The target was PqqD, a bacterial peptide chaperone in pyrroloquinoline quinone biosynthesis.

Target sequence: MIPPDAKPALAPKARLRFDRTSGGYMLLYPERGLALNATAASILKLCDGELTVDGMVEKLRGEYLDRSAEELRRDVLEFLEEMARRGLVQVPG

Starting minibinder sequence: MEEYLAKLGAKLFYVVRHKKTGTLYFWVKINGGEYLLLIDRGPSNVFEFEFIKNEEDLKEKFRKFVEENKEDIEVLKN

Computed backbone of the complex, before any changes:
């Protein structure tokens, strides 16, 4: 469970990289990776350790005008919880 | 997945489906690049991949995967 005042950050082993061949972002870690959809990439770009989840949702609302804030928050939390379970996002605090 | 593979110019060697979960596994060579195992676990549209050293390693890993999972999988391309 991600606390409401947490500031998610990419784990040190994971790096976000744009792949020119596919035209999309990848999250790379030793010997493996994830090919990201646009939403996942947008979320991970904001995982800089400086924004709370609510801060991240506020920034994403400008890009996802067709979703309610509640709907977007739920999607962001579900994704971040999964990334944390995989050791790819750190949630200090 | 089909659109993603097309963007990569991928040569498709093997496709497997896990019967219970519906997970799809693709053994591929990307154009001008590496051999990969691509894993599509469903609706998230986030695809996992593992790097594979070469074609011989790809064939060996596929063979081991099929042997270890034979009752739980369906080979869609061989």
């Amino acid at each position: 469970m991600i606390p409401p005042d947490a500031k998610p950050a990419l784990a040190p082993k994971a790096r976000l990289r744009f792949d020119r061949t596919s035209g999309g972002y990848m999250l790379l870690y030793p010997e493996r990776g994830l090919a990201l959809n646009a939403t996942a990439a947008s979320i991970l770009k904001l995982c800089d350790g400086e924004l709370t989840v609510d801060g991240m949702v506020e920034k994403l609302r400008g890009e996802y005008l067709d979703r309610s804030a509640e709907e977007l928050r739920r999607d962001v939390l579900e994704f971040l919880e999964e990334m944390a379970r995989r050791g790819l996002v750190q949630v200090p605090g | 997945m089909e659109e993603y593979l097309a963007k990569l110019g991928a040569k498709l060697f093997y496709v497997v489906r896990h019967k219970k979960t519906g997970t799809l596994y693709f053994w591929v060579k990307i154009n001008g690049g590496e051999y990969l195992l691509l894993i599509d676990r469903g609706p998230s549209n986030v695809f996992e991949f593992e790097f594979i050293k070469n074609e011989e390693d790809l064939k060996e890993k596929f063979r081991k995967f099929v042997e270890e999972n034979k009752e739980d999988i369906e080979v869609l391309k061989n």

All structures and changes in binding described here were computed, and none was measured.

Round 1 tested N31K in a binder loop, which, according to the structural model, left binding essentially unaffected. Neither asparagine nor lysine made a steady contact with the target. The starting design remained the incumbent, the best design so far and the basis for the next mutation.

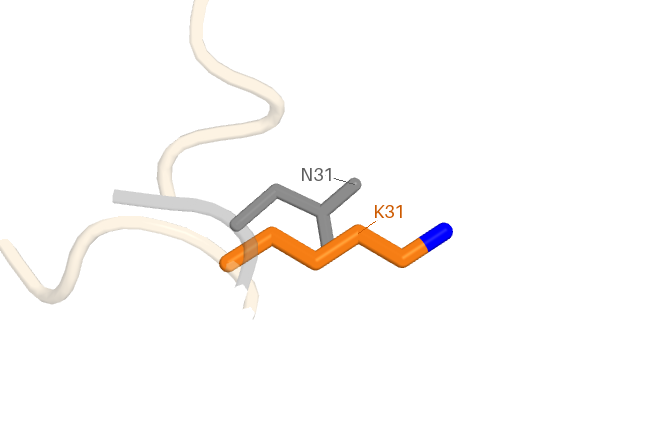
N31K is shown with no target residue near enough to draw; close-ups colour the old side chain gray, the new one orange and target residues blue. Each close-up shows one of several predicted models, with close polar atoms joined by dashes; the text counts only contacts that most of the models share.

In round 2, F47I in binder strand 4 made the predicted strength of binding grow greatly. Both residues formed a backbone hydrogen bond with target A35, but only phenylalanine packed against it, so the contacts did not explain the gain. The β-branched isoleucine may have better supported the strand conformation needed for pairing with the target. I47 was carried forward.

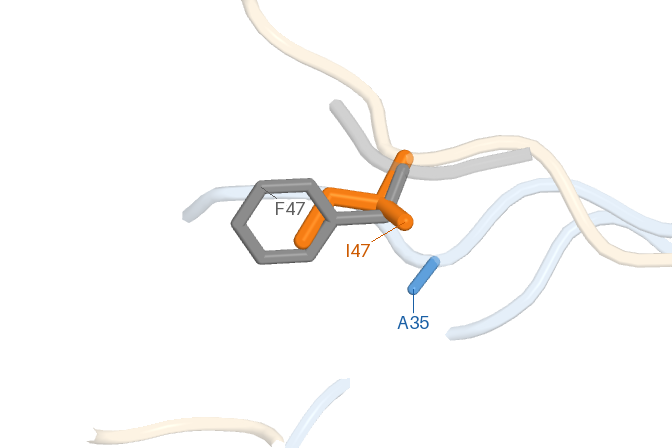
F47I is shown beside target A35.

The round 3 variant, combining K7T in helix 1 with F49W and E50Y in strand 4, looked like a far worse binder than the incumbent in the model. Previously, K7 had rested on target S22, E50 on target R32, and F49 on target M26, L28 and R32 through A35. The variant could not be placed reliably on the target, and no single mutation could be blamed.

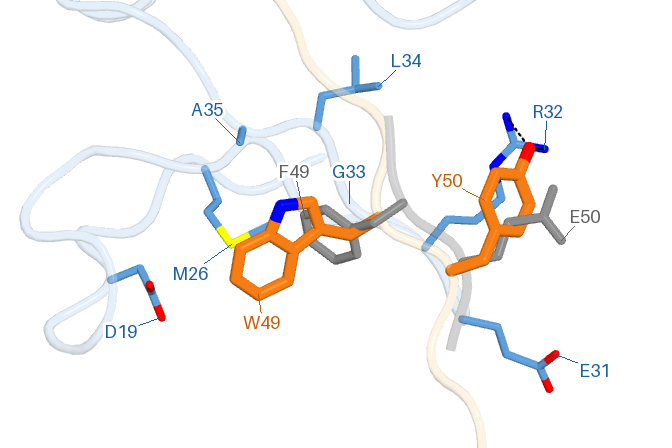
F49W and E50Y are shown with target D19, M26 and E31 through A35.

Relative to the incumbent, Y4I, F49W and E50D in round 4 gave a much poorer predicted binder. Y4, in helix 1, had packed against target S22 and A35, but the binding mode was again too uncertain to assign new contacts. Sharing F49W with round 3 cast suspicion on the bulky tryptophan without isolating it.

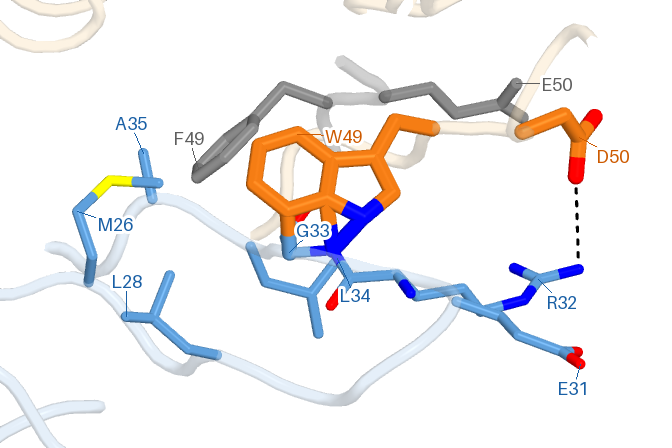
F49W and E50D are shown with target M26, L28 and E31 through A35.

According to the model, F51R in round 5 sharply decreased binding. This strand 4 position kept its backbone hydrogen bond with target E31 but no longer packed against that residue. Arginine formed no salt bridge with the glutamate in return, suggesting that an aromatic surface was more useful here than a complementary charge.

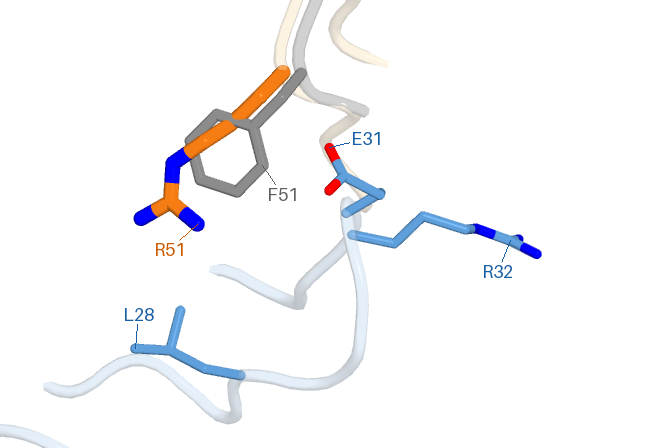
F51R is shown with target L28, E31 and R32.

For the N45L variant of round 6, the computed strength of binding shrank. In the loop before strand 4, N45 had packed against target N37 and F79 and hydrogen-bonded to N37. Leucine preserved the packing and the bond between backbones but lost the additional hydrogen bond. A purely hydrocarbon side chain may have been a poor neighbour for the target's polar N37.

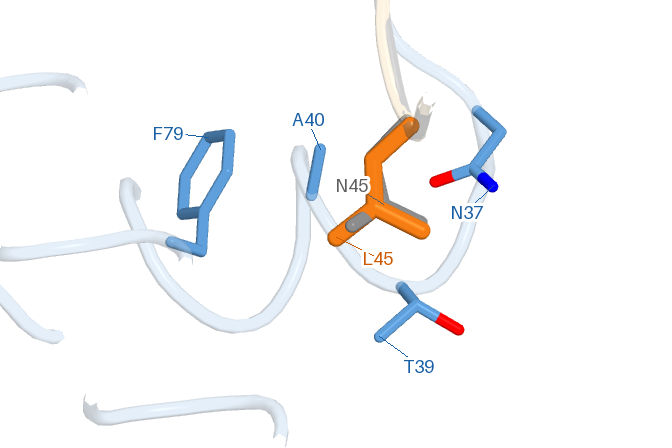
N45L is shown with target N37, T39, A40 and F79.

In round 7, the loop variant G32T looked like a better binder than the incumbent in the prediction. Glycine had made no lasting contact, whereas threonine packed against target T21, as binder L8 now also did. The added side chain probably helped enclose this target loop residue. T32 was retained.

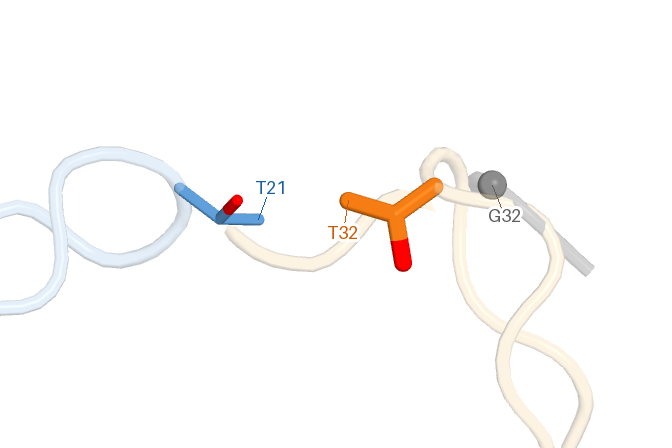
G32T is shown beside target T21.

Relative to the new incumbent, S44P in round 8 made the design a far poorer predicted binder. Serine had only grazed target N37, and proline made no steady contact. Elsewhere, binder N45 lost its backbone hydrogen bond to N37, and L8 and T32 came away from target T21. Proline's restricted backbone may have reshaped the loop in this sequence context and shifted the binder.

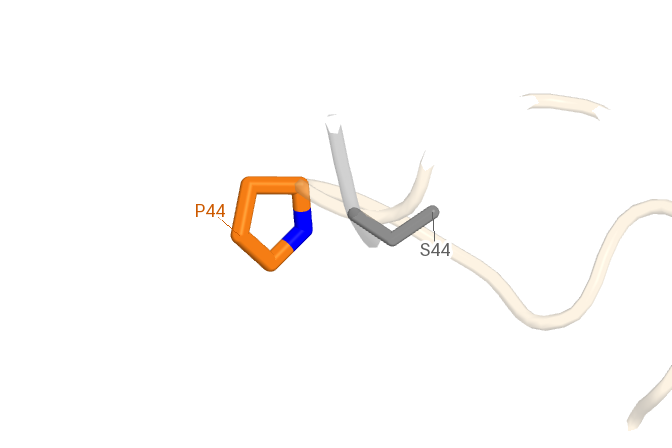
S44P is shown with no target residue close enough to draw.

Round 9 introduced N45A, which strongly decreased binding in the model. Alanine kept the backbone hydrogen bond to target N37 and the contact with target F79, but lost both the packing and the additional hydrogen bond with N37. Binder T32 also left target T21. A methyl group was apparently too small for this site.

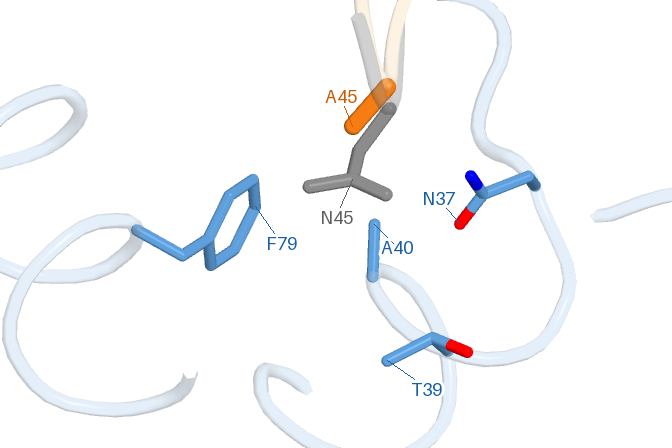
N45A is shown with target N37, T39, A40 and F79.

With F49W alone in round 10, the predicted strength of binding shrank markedly. Tryptophan still met target M26 and G33, with the backbone hydrogen bond intact, but gave up L28, L34 and A35. Binder N45 also lost its hydrogen bonds to target N37 and its packing on F79. The larger ring probably unseated the strand, which could also have contributed to rounds 3 and 4.

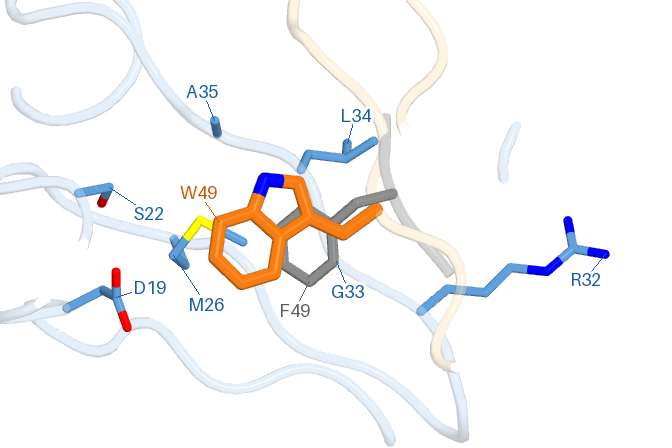
F49W is shown with target D19, S22, M26 and R32 through A35.

As modelled, the P43D variant of round 11 looked like a better binder than the incumbent. The loop proline had no stable target contact, while aspartate brushed target R86, and neighbouring binder S44 gained a backbone hydrogen bond to target N37. Attraction to the arginine, a less constrained loop, or both may have helped. D43 was carried forward.

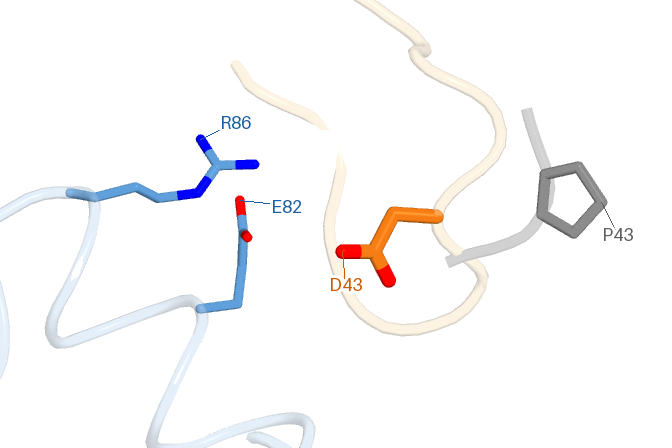
P43D is shown with target E82 and R86.

Against that incumbent, L8A in round 12 produced a much poorer predicted binder. From helix 1, leucine had packed against target T21 and S22, whereas alanine scarcely reached T21. Although alanine suits helices, a longer hydrophobic side chain seemed necessary to span the gap to this target loop.

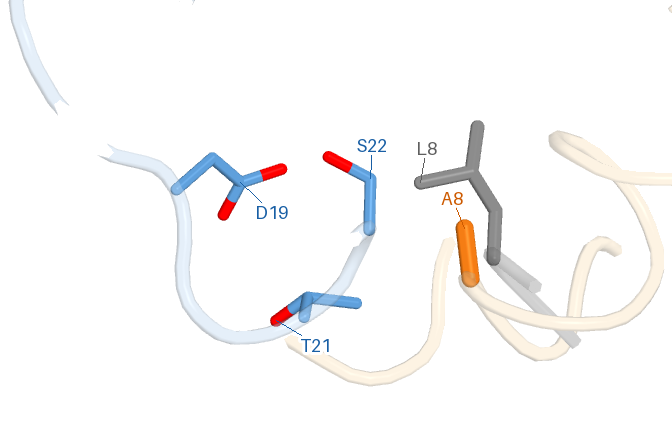
L8A is shown with target D19, T21 and S22.

Round 13 combined L8F, V46M and E50R, which together greatly decreased modelled binding. The original residues had rested on target T21 and S22 (L8), L34 (V46) and R32 (E50), and the variant had no dependable docked arrangement. Crowding by the larger side chains and repulsion between binder R50 and target R32 were both plausible, but could not be separated.

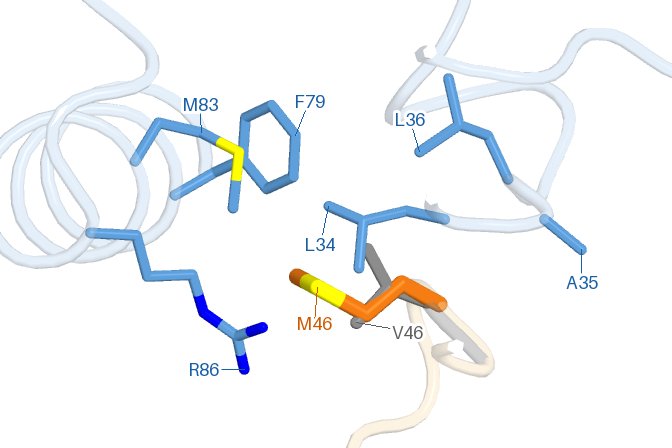
V46M is shown with target L34, A35, L36, F79, M83 and R86.

For D43G in round 14, the expected strength of binding shrank. Glycine removed the negative charge and the glancing contact with target R86. Because glycine also lacks proline's constraint, the result suggested that aspartate offered more than backbone freedom, possibly a loose electrostatic attraction.

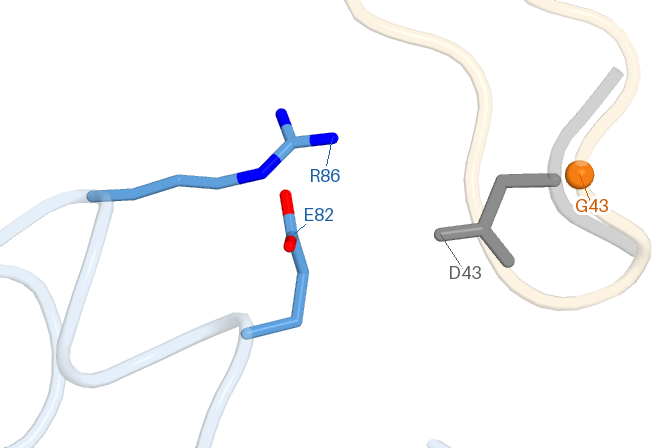
D43G is shown with target E82 and R86.

In round 15, the N45Q variant looked like neither a better nor a worse predicted binder than the incumbent. Glutamine kept the backbone hydrogen bond to target N37 and the packing on N37 and F79, but lacked the additional hydrogen bond. Leucine had made the same contacts and fared worse, so polarity and sufficient size probably mattered more than that bond. N45 stayed.

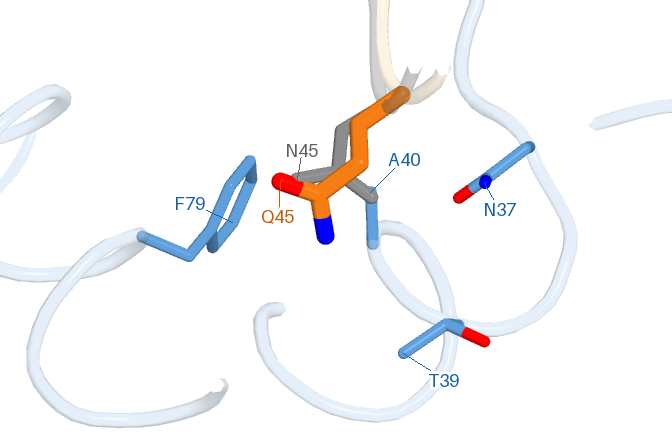
N45Q is shown with target N37, T39, A40 and F79.

Relative to the incumbent, N31K, S44P and F49L in round 16 made a better predicted binder. K31 packed against target T21, which asparagine had only skimmed, and P44 preserved the backbone hydrogen bond to target N37. L49 held target M26, G33 and L34, losing L28 and R32 but adding A35. A close approach between like charges, binder R41 and target R86, also disappeared.

No mutation could be credited individually. N31K alone had been neutral and S44P alone very damaging, but both now had different neighbours, T32 and D43, which may have changed their effects. In round 8, notably, P44 had directly followed another proline. All three mutations were retained.

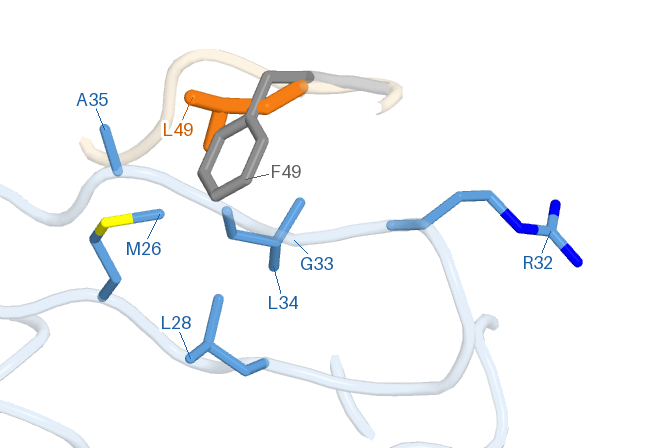
F49L is shown with target M26, L28 and R32 through A35.

According to the model, V46I in round 17 left binding about the same. In strand 4, isoleucine kept valine's contact with target L34 and also reached M83 on a target helix, but binder R41 again approached target R86. The added packing and renewed repulsion may have offset each other. V46 stayed.

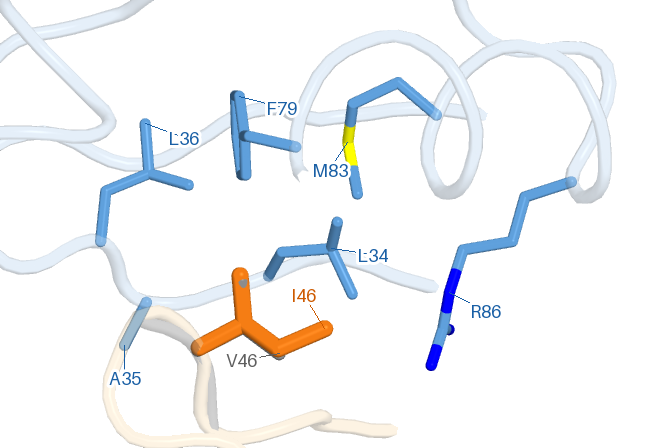
V46I is shown with target L34, A35, L36, F79, M83 and R86.

For the L49I variant of round 18, the computed strength of binding persisted. Isoleucine lost target L34 but maintained packing on M26, G33 and A35, along with the backbone hydrogen bond to G33. This largely nonpolar patch appeared to accept either aliphatic shape, and the incumbent kept L49.

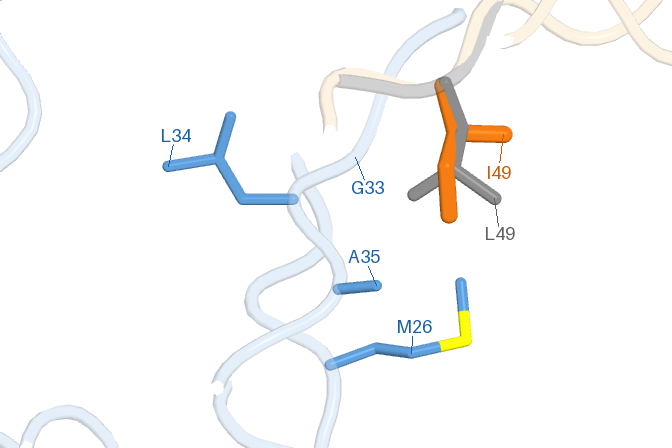
L49I is shown with target M26, G33, L34 and A35.

The E48Q variant of round 19 looked like a worse binder than the incumbent in the prediction. Glutamine still lay against target L34 but could not form glutamate's salt bridge with target R86, and binder F51 lost its backbone hydrogen bond to target E31. As the two side chains are similar in size, charge was the likely cause. E48 stayed.

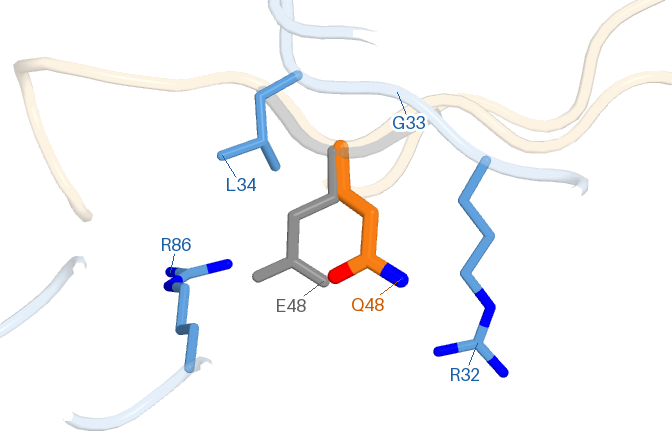
E48Q is shown with target R32, G33, L34 and R86.

The best design overall came from round 16. It carried N31K, G32T, P43D, S44P, F47I and F49L, had a confidently modelled interface, and was predicted to bind far better than the starting design.

Final sequence: MEEYLAKLGAKLFYVVRHKKTGTLYFWVKIKTGEYLLLIDRGDPNVIELEFIKNEEDLKEKFRKFVEENKEDIEVLKN

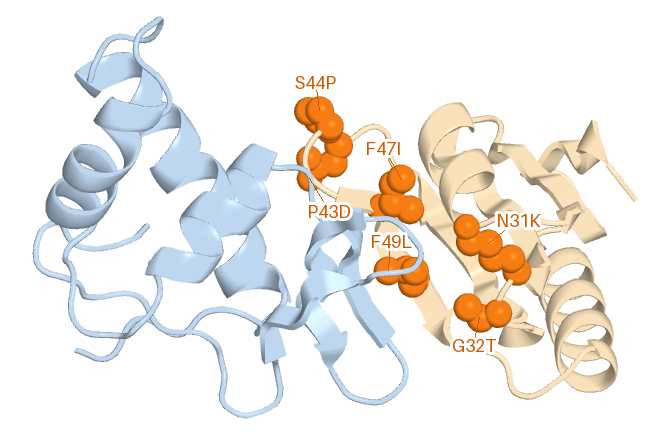
The final complex is shown with the target pale blue, the binder pale orange and side chains that differ from the start as orange spheres.

Overall, the predictions favored a binder whose residues 45 to 51 paired with the target through backbone hydrogen bonds to N37, A35, G33 and E31. Along this binder segment, they favored an amide side chain at 45, valine or isoleucine at 46, isoleucine over phenylalanine at 47, a negative charge at 48 facing target R86, a medium-sized hydrophobic residue at 49, and phenylalanine over arginine at 51. Aspartate was preferred at 43, also near target R86. A second patch, around target T21 and S22, benefited from binder L8 and T32, with Y4, K7 and K31 also in contact.

The predictions disfavored tryptophan at 49, alanine at 8 or 45, leucine at 45, and removal of the negative charge at 43 or 48. Proline at 44 was strongly disfavored beside P43 and was accommodated only in designs that also carried D43, K31 and an aliphatic residue at 49.